# A helical minibinder against Microvirgula adenylate kinase

The binder covered a patch of Microvirgula adenylate kinase where strands and a connecting loop exposed leucine and methionine side chains, with charged residues around the rim. An 80-residue minibinder lay across it, using its first and fourth helices.

Target sequence: MNRLDASVVAVNCEASLALVEVELDNGTRLTAMMAGGAGAFVPGARVTAGFKSAEVSLAKGALGRISLRNRLVATIDSLDLGRLMARVTLDCDGHKIVSLITARAASDLELAPGDAVTALIKANELSLWIEAGDGPC

Starting binder: HLNFPDDDDEDEFIDVLFDFSNALGDGELDEGLMEDLHIAIEGSGEVEIAEEFYRVMQEEEPDPERLDNIMVRLVRLLMQ

Folding the sequences together gives this model.
Amino acid sequence: MNRLDASVVAVNCEASLALVEVELDNGTRLTAMMAGGAGAFVPGARVTAGFKSAEVSLAKGALGRISLRNRLVATIDSLDLGRLMARVTLDCDGHKIVSLITARAASDLELAPGDAVTALIKANELSLWIEAGDGPC
Amino acid sequence: HLNFPDDDDEDEFIDVLFDFSNALGDGELDEGLMEDLHIAIEGSGEVEIAEEFYRVMQEEEPDPERLDNIMVRLVRLLMQ
Repeated sequence: MNRLDASVVAVNCEASLALVEVELDNGTRLTAMMAGGAGAFVPGARVTAGFKSAEVSLAKGALGRISLRNRLVATIDSLDLGRLMARVTLDCDGHKIVSLITARAASDLELAPGDAVTALIKANELSLWIEAGDGPC
Repeated sequence: HLNFPDDDDEDEFIDVLFDFSNALGDGELDEGLMEDLHIAIEGSGEVEIAEEFYRVMQEEEPDPERLDNIMVRLVRLLMQ
């Protein structure tokens, strides 16, 4: 599980669906799509943004137009290549992020430490919760 | 999908799965790693896979193809 400290910037609600925009300490913006009440998430609130390693996709090279909302520029710190899976540790401007992809994908992209990549996370795979004792709604 | 009671349990499951998969491919499985994976599968909530794995563990010479099949199924569940 990846966990990043953030502050709420904006909340946009439509019926029971909310898009919550947060900002990391390095200025990076992330968007989480939340079902149900997002009432505890107000601008300025401190939150934790969480996402599973298996939900982090990697792109190498220039990106065209894509629907993924969360795009984090990163450098590969290390690669643990197994038989079935590859665990890729990334540095995103001081934040550590782990991506879990297939071994074939890692080989096809020729991933190596020092490579520049983009980490991609769908908004619906990002969870938020309140650091001040209240969990996500 | 896999259900873990704690986020740290999922990270440990991933570590065990890496170690087991590599050991299986290298032919270097031991009883400790078999037990570690069994405990991890039980913690994931996959009762049927845990029972299947336990039956394979009880064999005098566990079949590598059956172990590999279980591994592939766990990897698919983890990554969906």

No binder described here was made or assayed, and all structures and binding effects are predictions.

At the start, the binder's helix 1 placed Ile14, Leu17 and Phe18 against the target's Met85, Leu100 and their neighbors, while helix 4 covered target Leu84 and Leu100 to Thr102. Binder Asp7, Asp15 and Asp68 formed salt bridges with target Arg3, Arg87 and Arg83, respectively. Each design was made from, and compared with, the best one so far, the incumbent.

## Design 1: F18L, N22D, L24R, G25P

With F18L, N22D, L24R and G25P, predicted binding was far weaker, and no reliable pose emerged. Binder Phe18 had lain across target Asp80, Gly82, Met85 to Arg87 and Leu100, whereas the other replaced residues only grazed the loop around Arg83. Leucine offers less surface than phenylalanine and proline disrupts helices, so either could have contributed.

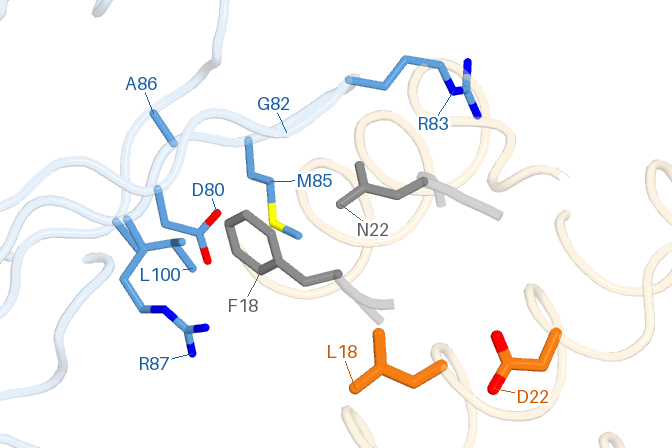
F18L and N22D, overlaid on the earlier pose near target Gly82, Arg83 and Met85, with old side chains gray, new ones orange and target residues blue. Each close-up shows one of several predicted models, with close polar atoms joined by dashes; some don't hold up in repeat predictions, and the text doesn't count them.

## Design 2: D7E, E10I, F18E, Q80T

D7E, E10I, F18E and Q80T came out far behind in the prediction. The complex could not be placed with confidence. My main suspect was F18E, which put a carboxylate where the binder's ring had met a largely nonpolar surface beside the target's acidic Asp80. D7E also altered the partner of target Arg3.

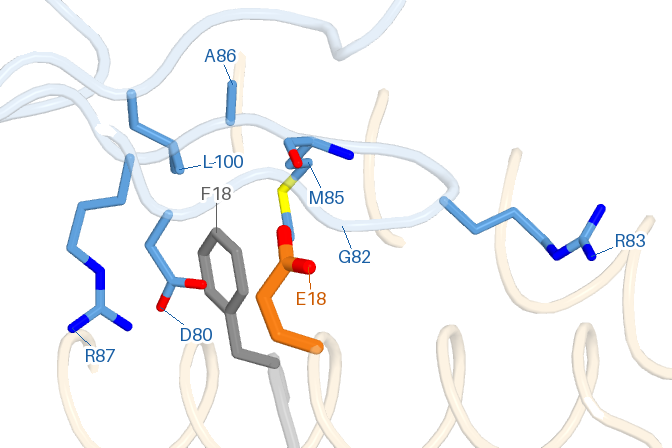
F18E with target Asp80, Met85, Arg87 and Leu100.

## Design 3: D11N, D15S, F18E, S21D

The combination of D11N, D15S, F18E and S21D was predicted to bind far more weakly, with no dependable pose. Besides losing its ring at position 18, the binder gave up the charge on Asp15 that had paired with target Arg87. Asp11, which had hydrogen-bonded to the backbone of target Met1, changed too, so the causes could not be separated.

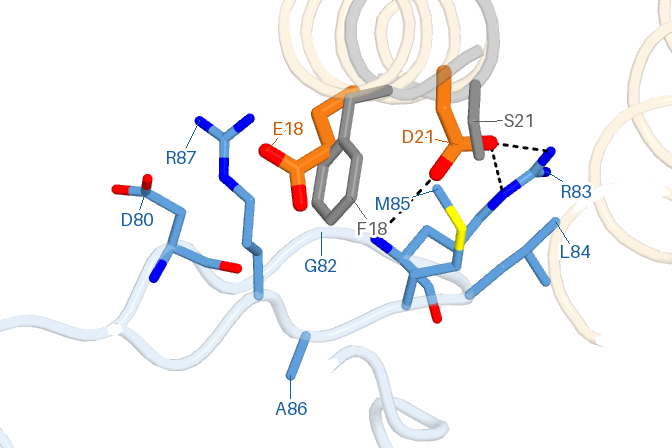
F18E and S21D with target Asp80 and Gly82 to Arg87.

## Design 4: D68Q, V72F

D68Q with V72F was inferior by the score. Binder Phe72 rested against target Leu84, which the valine had only brushed, but neutral Gln68 made no lasting contact where the aspartate had paired with target Arg83. The added packing apparently did not make up for the salt bridge.

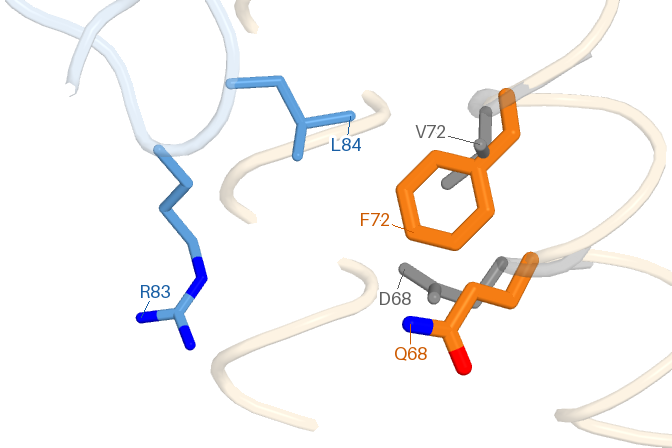
V72F and D68Q beside target Arg83 and Leu84.

## Design 5: D11N, F18W, D68E, V75A

Predicted binding was much weaker with D11N, F18W, D68E and V75A. No credible pose remained to inspect. Binder Val75 had covered target Leu84 and Met85, and alanine could have left a gap there. However, the central ring and the partners of target Met1 and Arg83 changed simultaneously, so this said little about any one replacement.

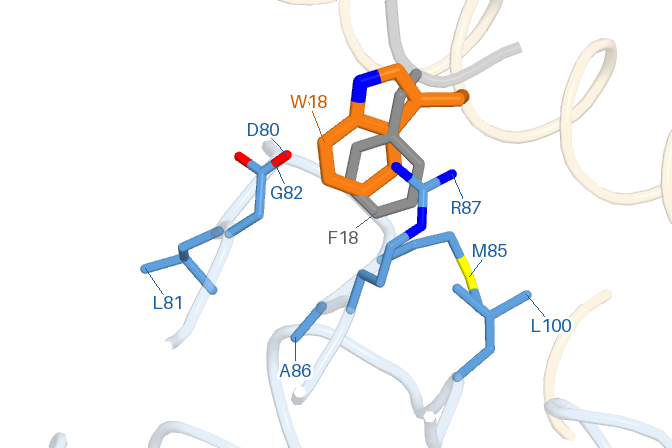
F18W with target Asp80 to Gly82, Met85 to Arg87 and Leu100.

## Design 6: L17I, V72R

L17I and V72R left the score essentially unchanged, and the incumbent stayed. Binder Ile17 packed against target Met85 as the leucine had, while Arg72 brought a positive charge close to target Arg83 with no evident net cost. In helix 4, Leu78 picked up target Met85 and Met79 lost Thr102.

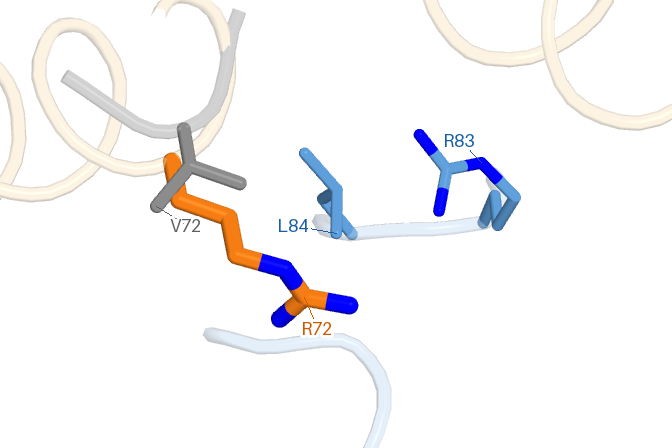
V72R next to target Arg83 and Leu84.

## Design 7: E10M, L17I, D68V, V75K

Together, E10M, L17I, D68V and V75K were predicted to weaken binding greatly, and the pose became uncertain. Since L17I had been tolerated in design 6, I looked to helix 4. D68V removed the acid facing target Arg83, and V75K put a charge against the hydrophobic target pair Leu84 and Met85.

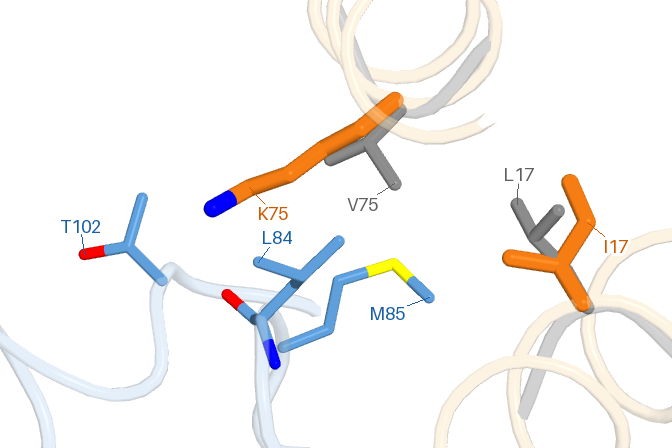
V75K and L17I, overlaid on the earlier pose, with target Leu84, Met85 and Thr102.

## Design 8: F18W, S21A, V72R, M79L

F18W, S21A, V72R and M79L came out ahead in the prediction, and this design became the incumbent. The larger ring of binder Trp18 reached target Leu81, giving up Leu100 but keeping the phenylalanine's other contacts. Ala21 and Arg72 both packed against target Leu84, although Arg72 still lay near the like charge of Arg83. Leu79 kept the methionine's hold on target Leu100 to Thr102 and added Ala54.

At the rim, binder Glu10 gained a salt bridge to target Lys52, and Asp8 took over from Asp7 at target Arg3. Fuller nonpolar coverage was a plausible explanation, but no single replacement could be credited.

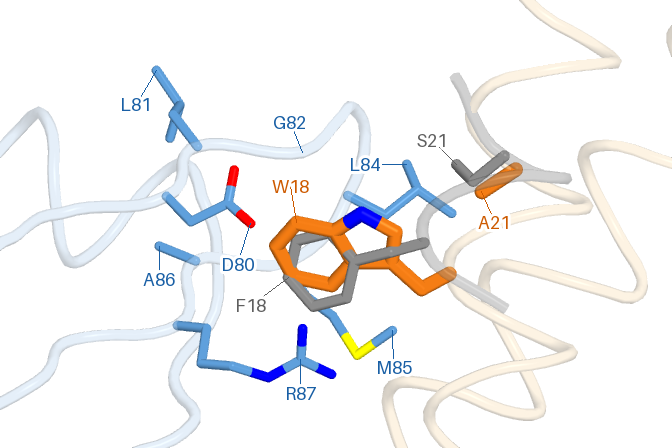
F18W and S21A with target Asp80 to Gly82 and Leu84 to Arg87.

## Design 9: D11E, M71A

D11E with M71A was superior by the score, and both were carried forward in the new incumbent. Binder Glu11 kept the hydrogen bond to the backbone of target Met1 but not the aspartate's packing. Position 71 only skimmed target Leu84 before and after. Elsewhere, the backbone of binder Ala21 gained a hydrogen bond to target Arg83, while Asp8 lost its salt bridge to Arg3. These exchanges did not clearly explain the gain.

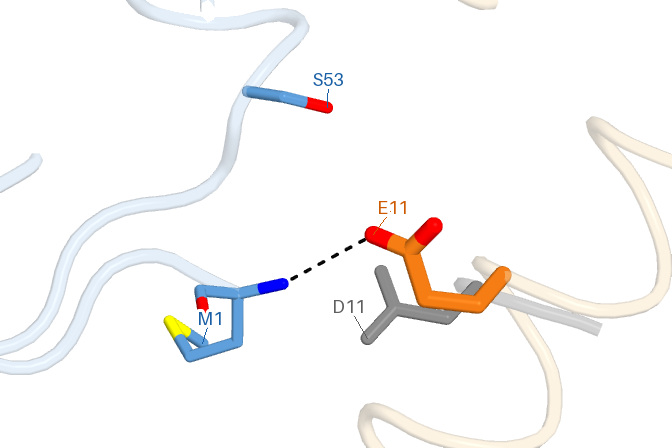
D11E near target Met1 and Ser53.

## Design 10: E10F, E11F

The pair E10F and E11F was predicted to bind more weakly. Binder Phe10 still leaned on target Lys52 but could not form the salt bridge, and Phe11 scarcely reached target Met1, losing the hydrogen bond. This edge seemed better served by polar partners than by aromatic bulk.

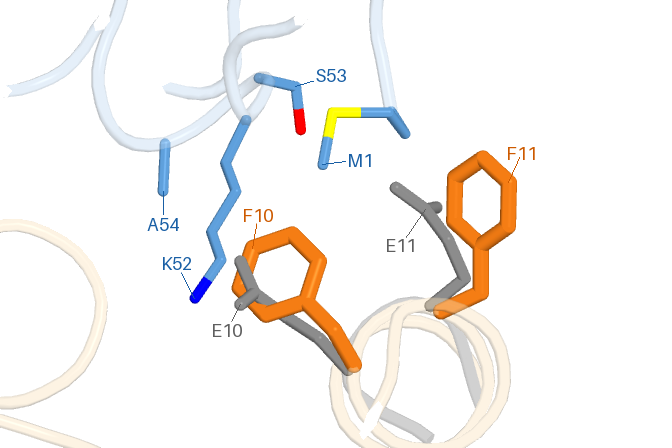
E10F and E11F with target Met1 and Lys52 to Ala54.

## Design 11: I14F, L17N

I14F and L17N made the design far inferior by the score, without a trustworthy pose. Binder Ile14 had sat on target Leu100, and Leu17 on Met85. A ring may have crowded the first site, while a polar amide would be a poor partner for the methionine at the second.

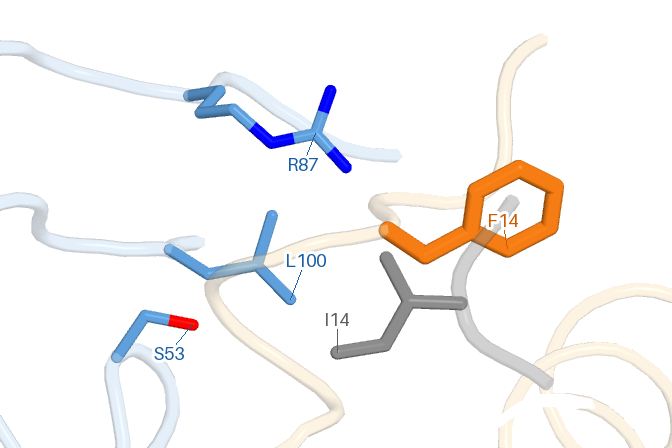
I14F, overlaid on the earlier pose, with target Ser53, Arg87 and Leu100.

## Design 12: E10D, A21I

With E10D and A21I, the design came out behind in the prediction. The shorter binder Asp10 touched target Lys52 without forming a salt bridge. Ile21 packed against target Arg83 and Leu84, but its backbone hydrogen bond was gone, perhaps because the branched side chain held the loop away. New contacts from binder Asp8 to target Arg3 and from Leu78 to Leu100 evidently did not compensate.

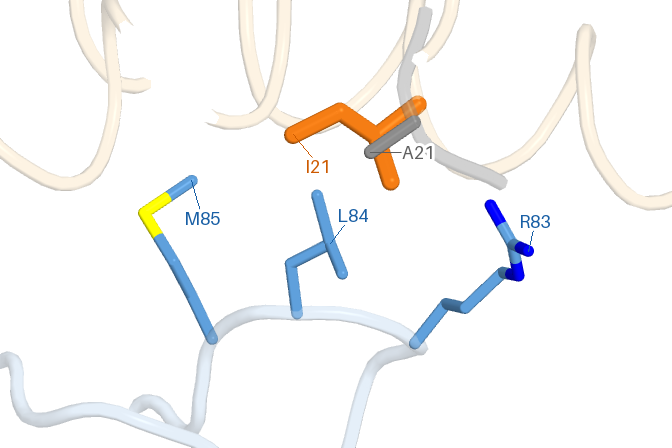
A21I beside target Arg83, Leu84 and Met85.

## Design 13: E11D, W18N, A21L, R72I

E11D, W18N, A21L and R72I were predicted to weaken binding severely, leaving the binder's placement unresolved. Asparagine could hardly cover the stretch from target Asp80 to Arg87 as the tryptophan had. Leu21 also added bulk where the binder's backbone had met target Arg83, and either change might have unseated helix 1.

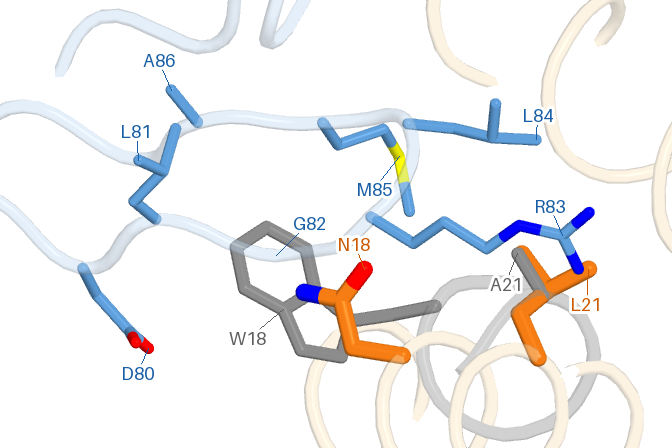
W18N and A21L along target Asp80 to Ala86.

## Design 14: H1R, I14D

For H1R with I14D, predicted binding was far weaker and no convincing pose was found. Binder His1 had touched target Glu55, an acid that arginine ought to suit. I therefore suspected I14D, which replaced a hydrophobic partner of target Leu100 with a charge that is costly to bury.

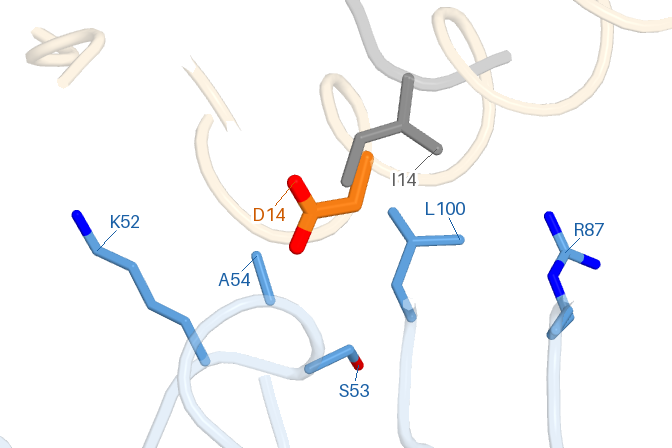
I14D with target Lys52 to Ala54, Arg87 and Leu100.

## Design 15: E42L, E59Q

E42L and E59Q made no appreciable difference to predicted binding and were not kept. Binder position 42, in helix 2, and position 59, in a loop, had no persistent target contact before or after, which fitted the result.

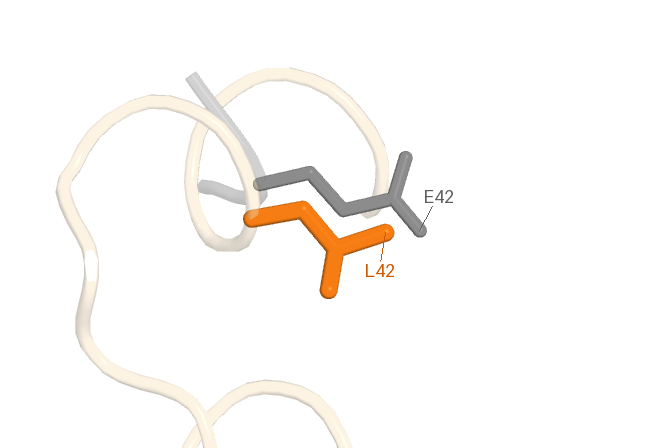
E42L, with no target residue close enough to be drawn.

## Design 16: E10D, E11F

E10D combined with E11F fell far behind in the prediction, with no reliable pose. These replacements had separately accompanied loss of the salt bridge to target Lys52 and of the hydrogen bond to Met1. Both may have been lost here, though that did not explain why the drop exceeded that of design 10.

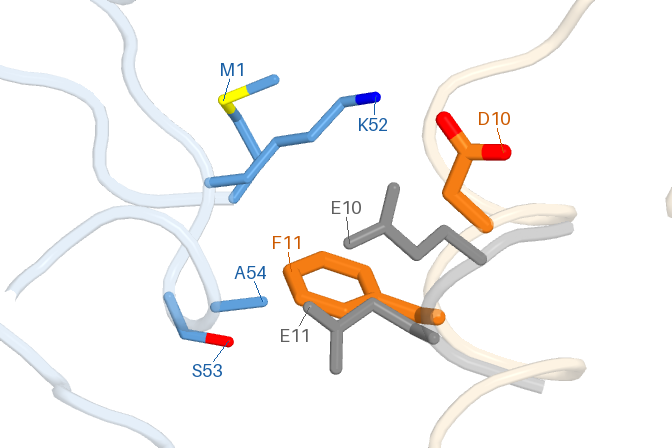
E11F and E10D, overlaid on the earlier pose, with target Met1 and Lys52 to Ala54.

## Design 17: E10F, I14G, G25L, L79I

The design carrying E10F, I14G, G25L and L79I was predicted to bind much more weakly. Binder Gly14 no longer packed against target Leu100, and Phe10 lost the salt bridge to Lys52, although binder Asp7 took that up and Asp8 paired with Arg3. Leu25 packed on target Arg83, Ala21 lost its hydrogen bond there, and Ile79 exchanged target Ala54 for Met85. Glycine seemed a likely culprit, since it both removes packing and loosens a helix.

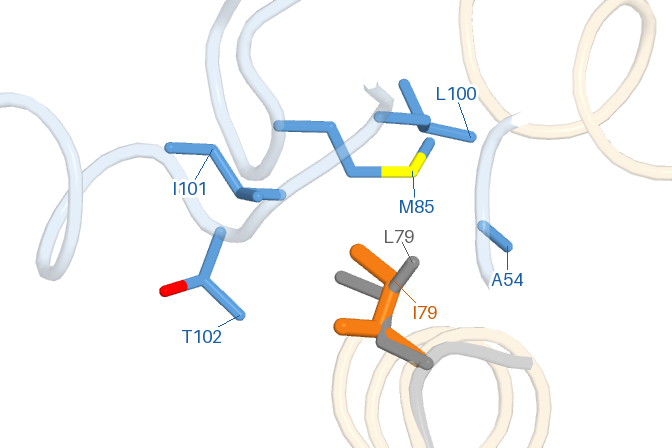
L79I with target Ala54, Met85 and Leu100 to Thr102.

## Design 18: A21S, E31R, G43E, V47P

A21S, E31R, G43E and V47P were about level with the incumbent by the score, and it stayed in place. Binder Ser21 kept the packing on target Leu84 but not the backbone hydrogen bond to Arg83, suggesting that this bond was dispensable. The other replacements, in helices 2 and 3, made no stable contact with the target.

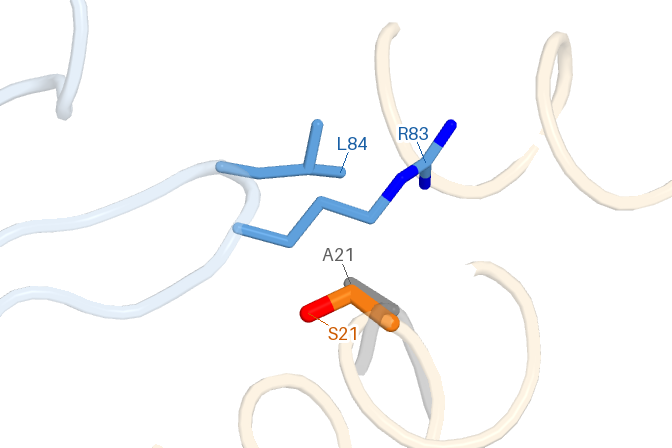
A21S beside target Arg83 and Leu84.

## Design 19: W18F, G25A, R72V, V75F

W18F, G25A, R72V and V75F proved far inferior by the score, and the pose could not be trusted. Binder Phe18 and Val72 had both been present in the docked starting design, so suspicion fell more on V75F. Its ring may have been too large for the valine's place against target Leu84 and Met85.

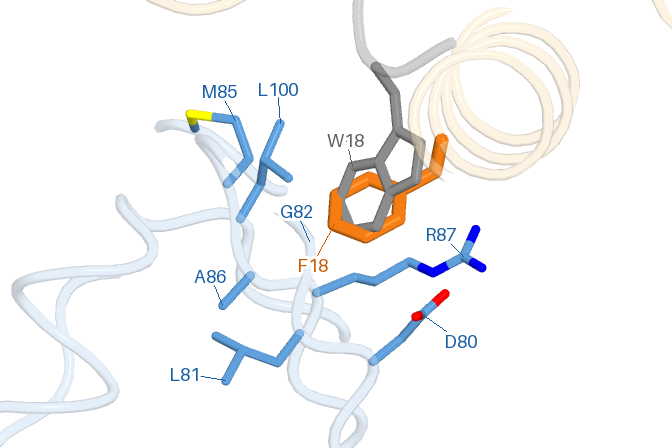
W18F with target Asp80 to Gly82, Met85 to Arg87 and Leu100.

## What this target wants from a binder

The best design overall was design 9, carrying D11E, F18W, S21A, M71A, V72R and M79L. Its modelled interface was confident, and its predicted binding was far stronger than that of the starting design.

Final binder: HLNFPDDDDEEEFIDVLWDFANALGDGELDEGLMEDLHIAIEGSGEVEIAEEFYRVMQEEEPDPERLDNIARRLVRLLLQ

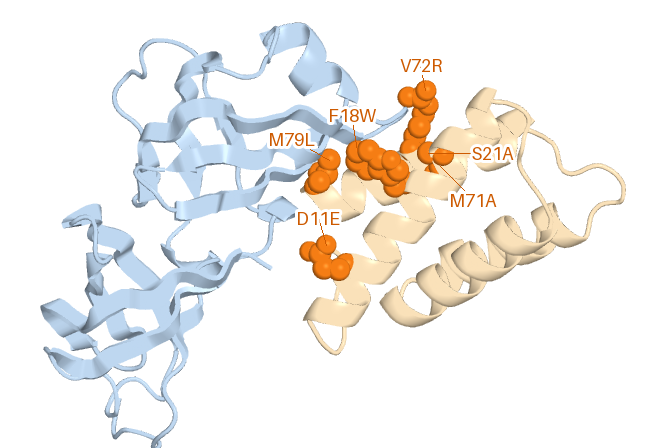
The final complex, with the target pale blue, the binder pale orange and side chains that differ from the start shown as orange spheres.

The predictions favored a closely fitted hydrophobic center. That meant a large aromatic at binder position 18, tryptophan in the best design, spanning target Asp80 to Gly82 and Met85 to Arg87. Around it sat aliphatic side chains: Ile14 on target Leu100, leucine or isoleucine at 17 on Met85, Val75 on Leu84 and Met85, and Leu79 on Ala54 and Leu100 to Thr102. Position 21 suited a small residue, alanine or serine, beside target Leu84.

At the rim, the predictions favored acids: Glu10 long enough to pair with target Lys52, Glu11 at the Met1 backbone, Asp15 opposite Arg87 and Asp68 opposite Arg83.

The changes to avoid were charged or polar side chains in the center, larger or smaller residues at 14 and 75, bulk at 21, and loss of the rim acids. Because the replacements always came in groups, these preferences remain inferences from the predicted pattern.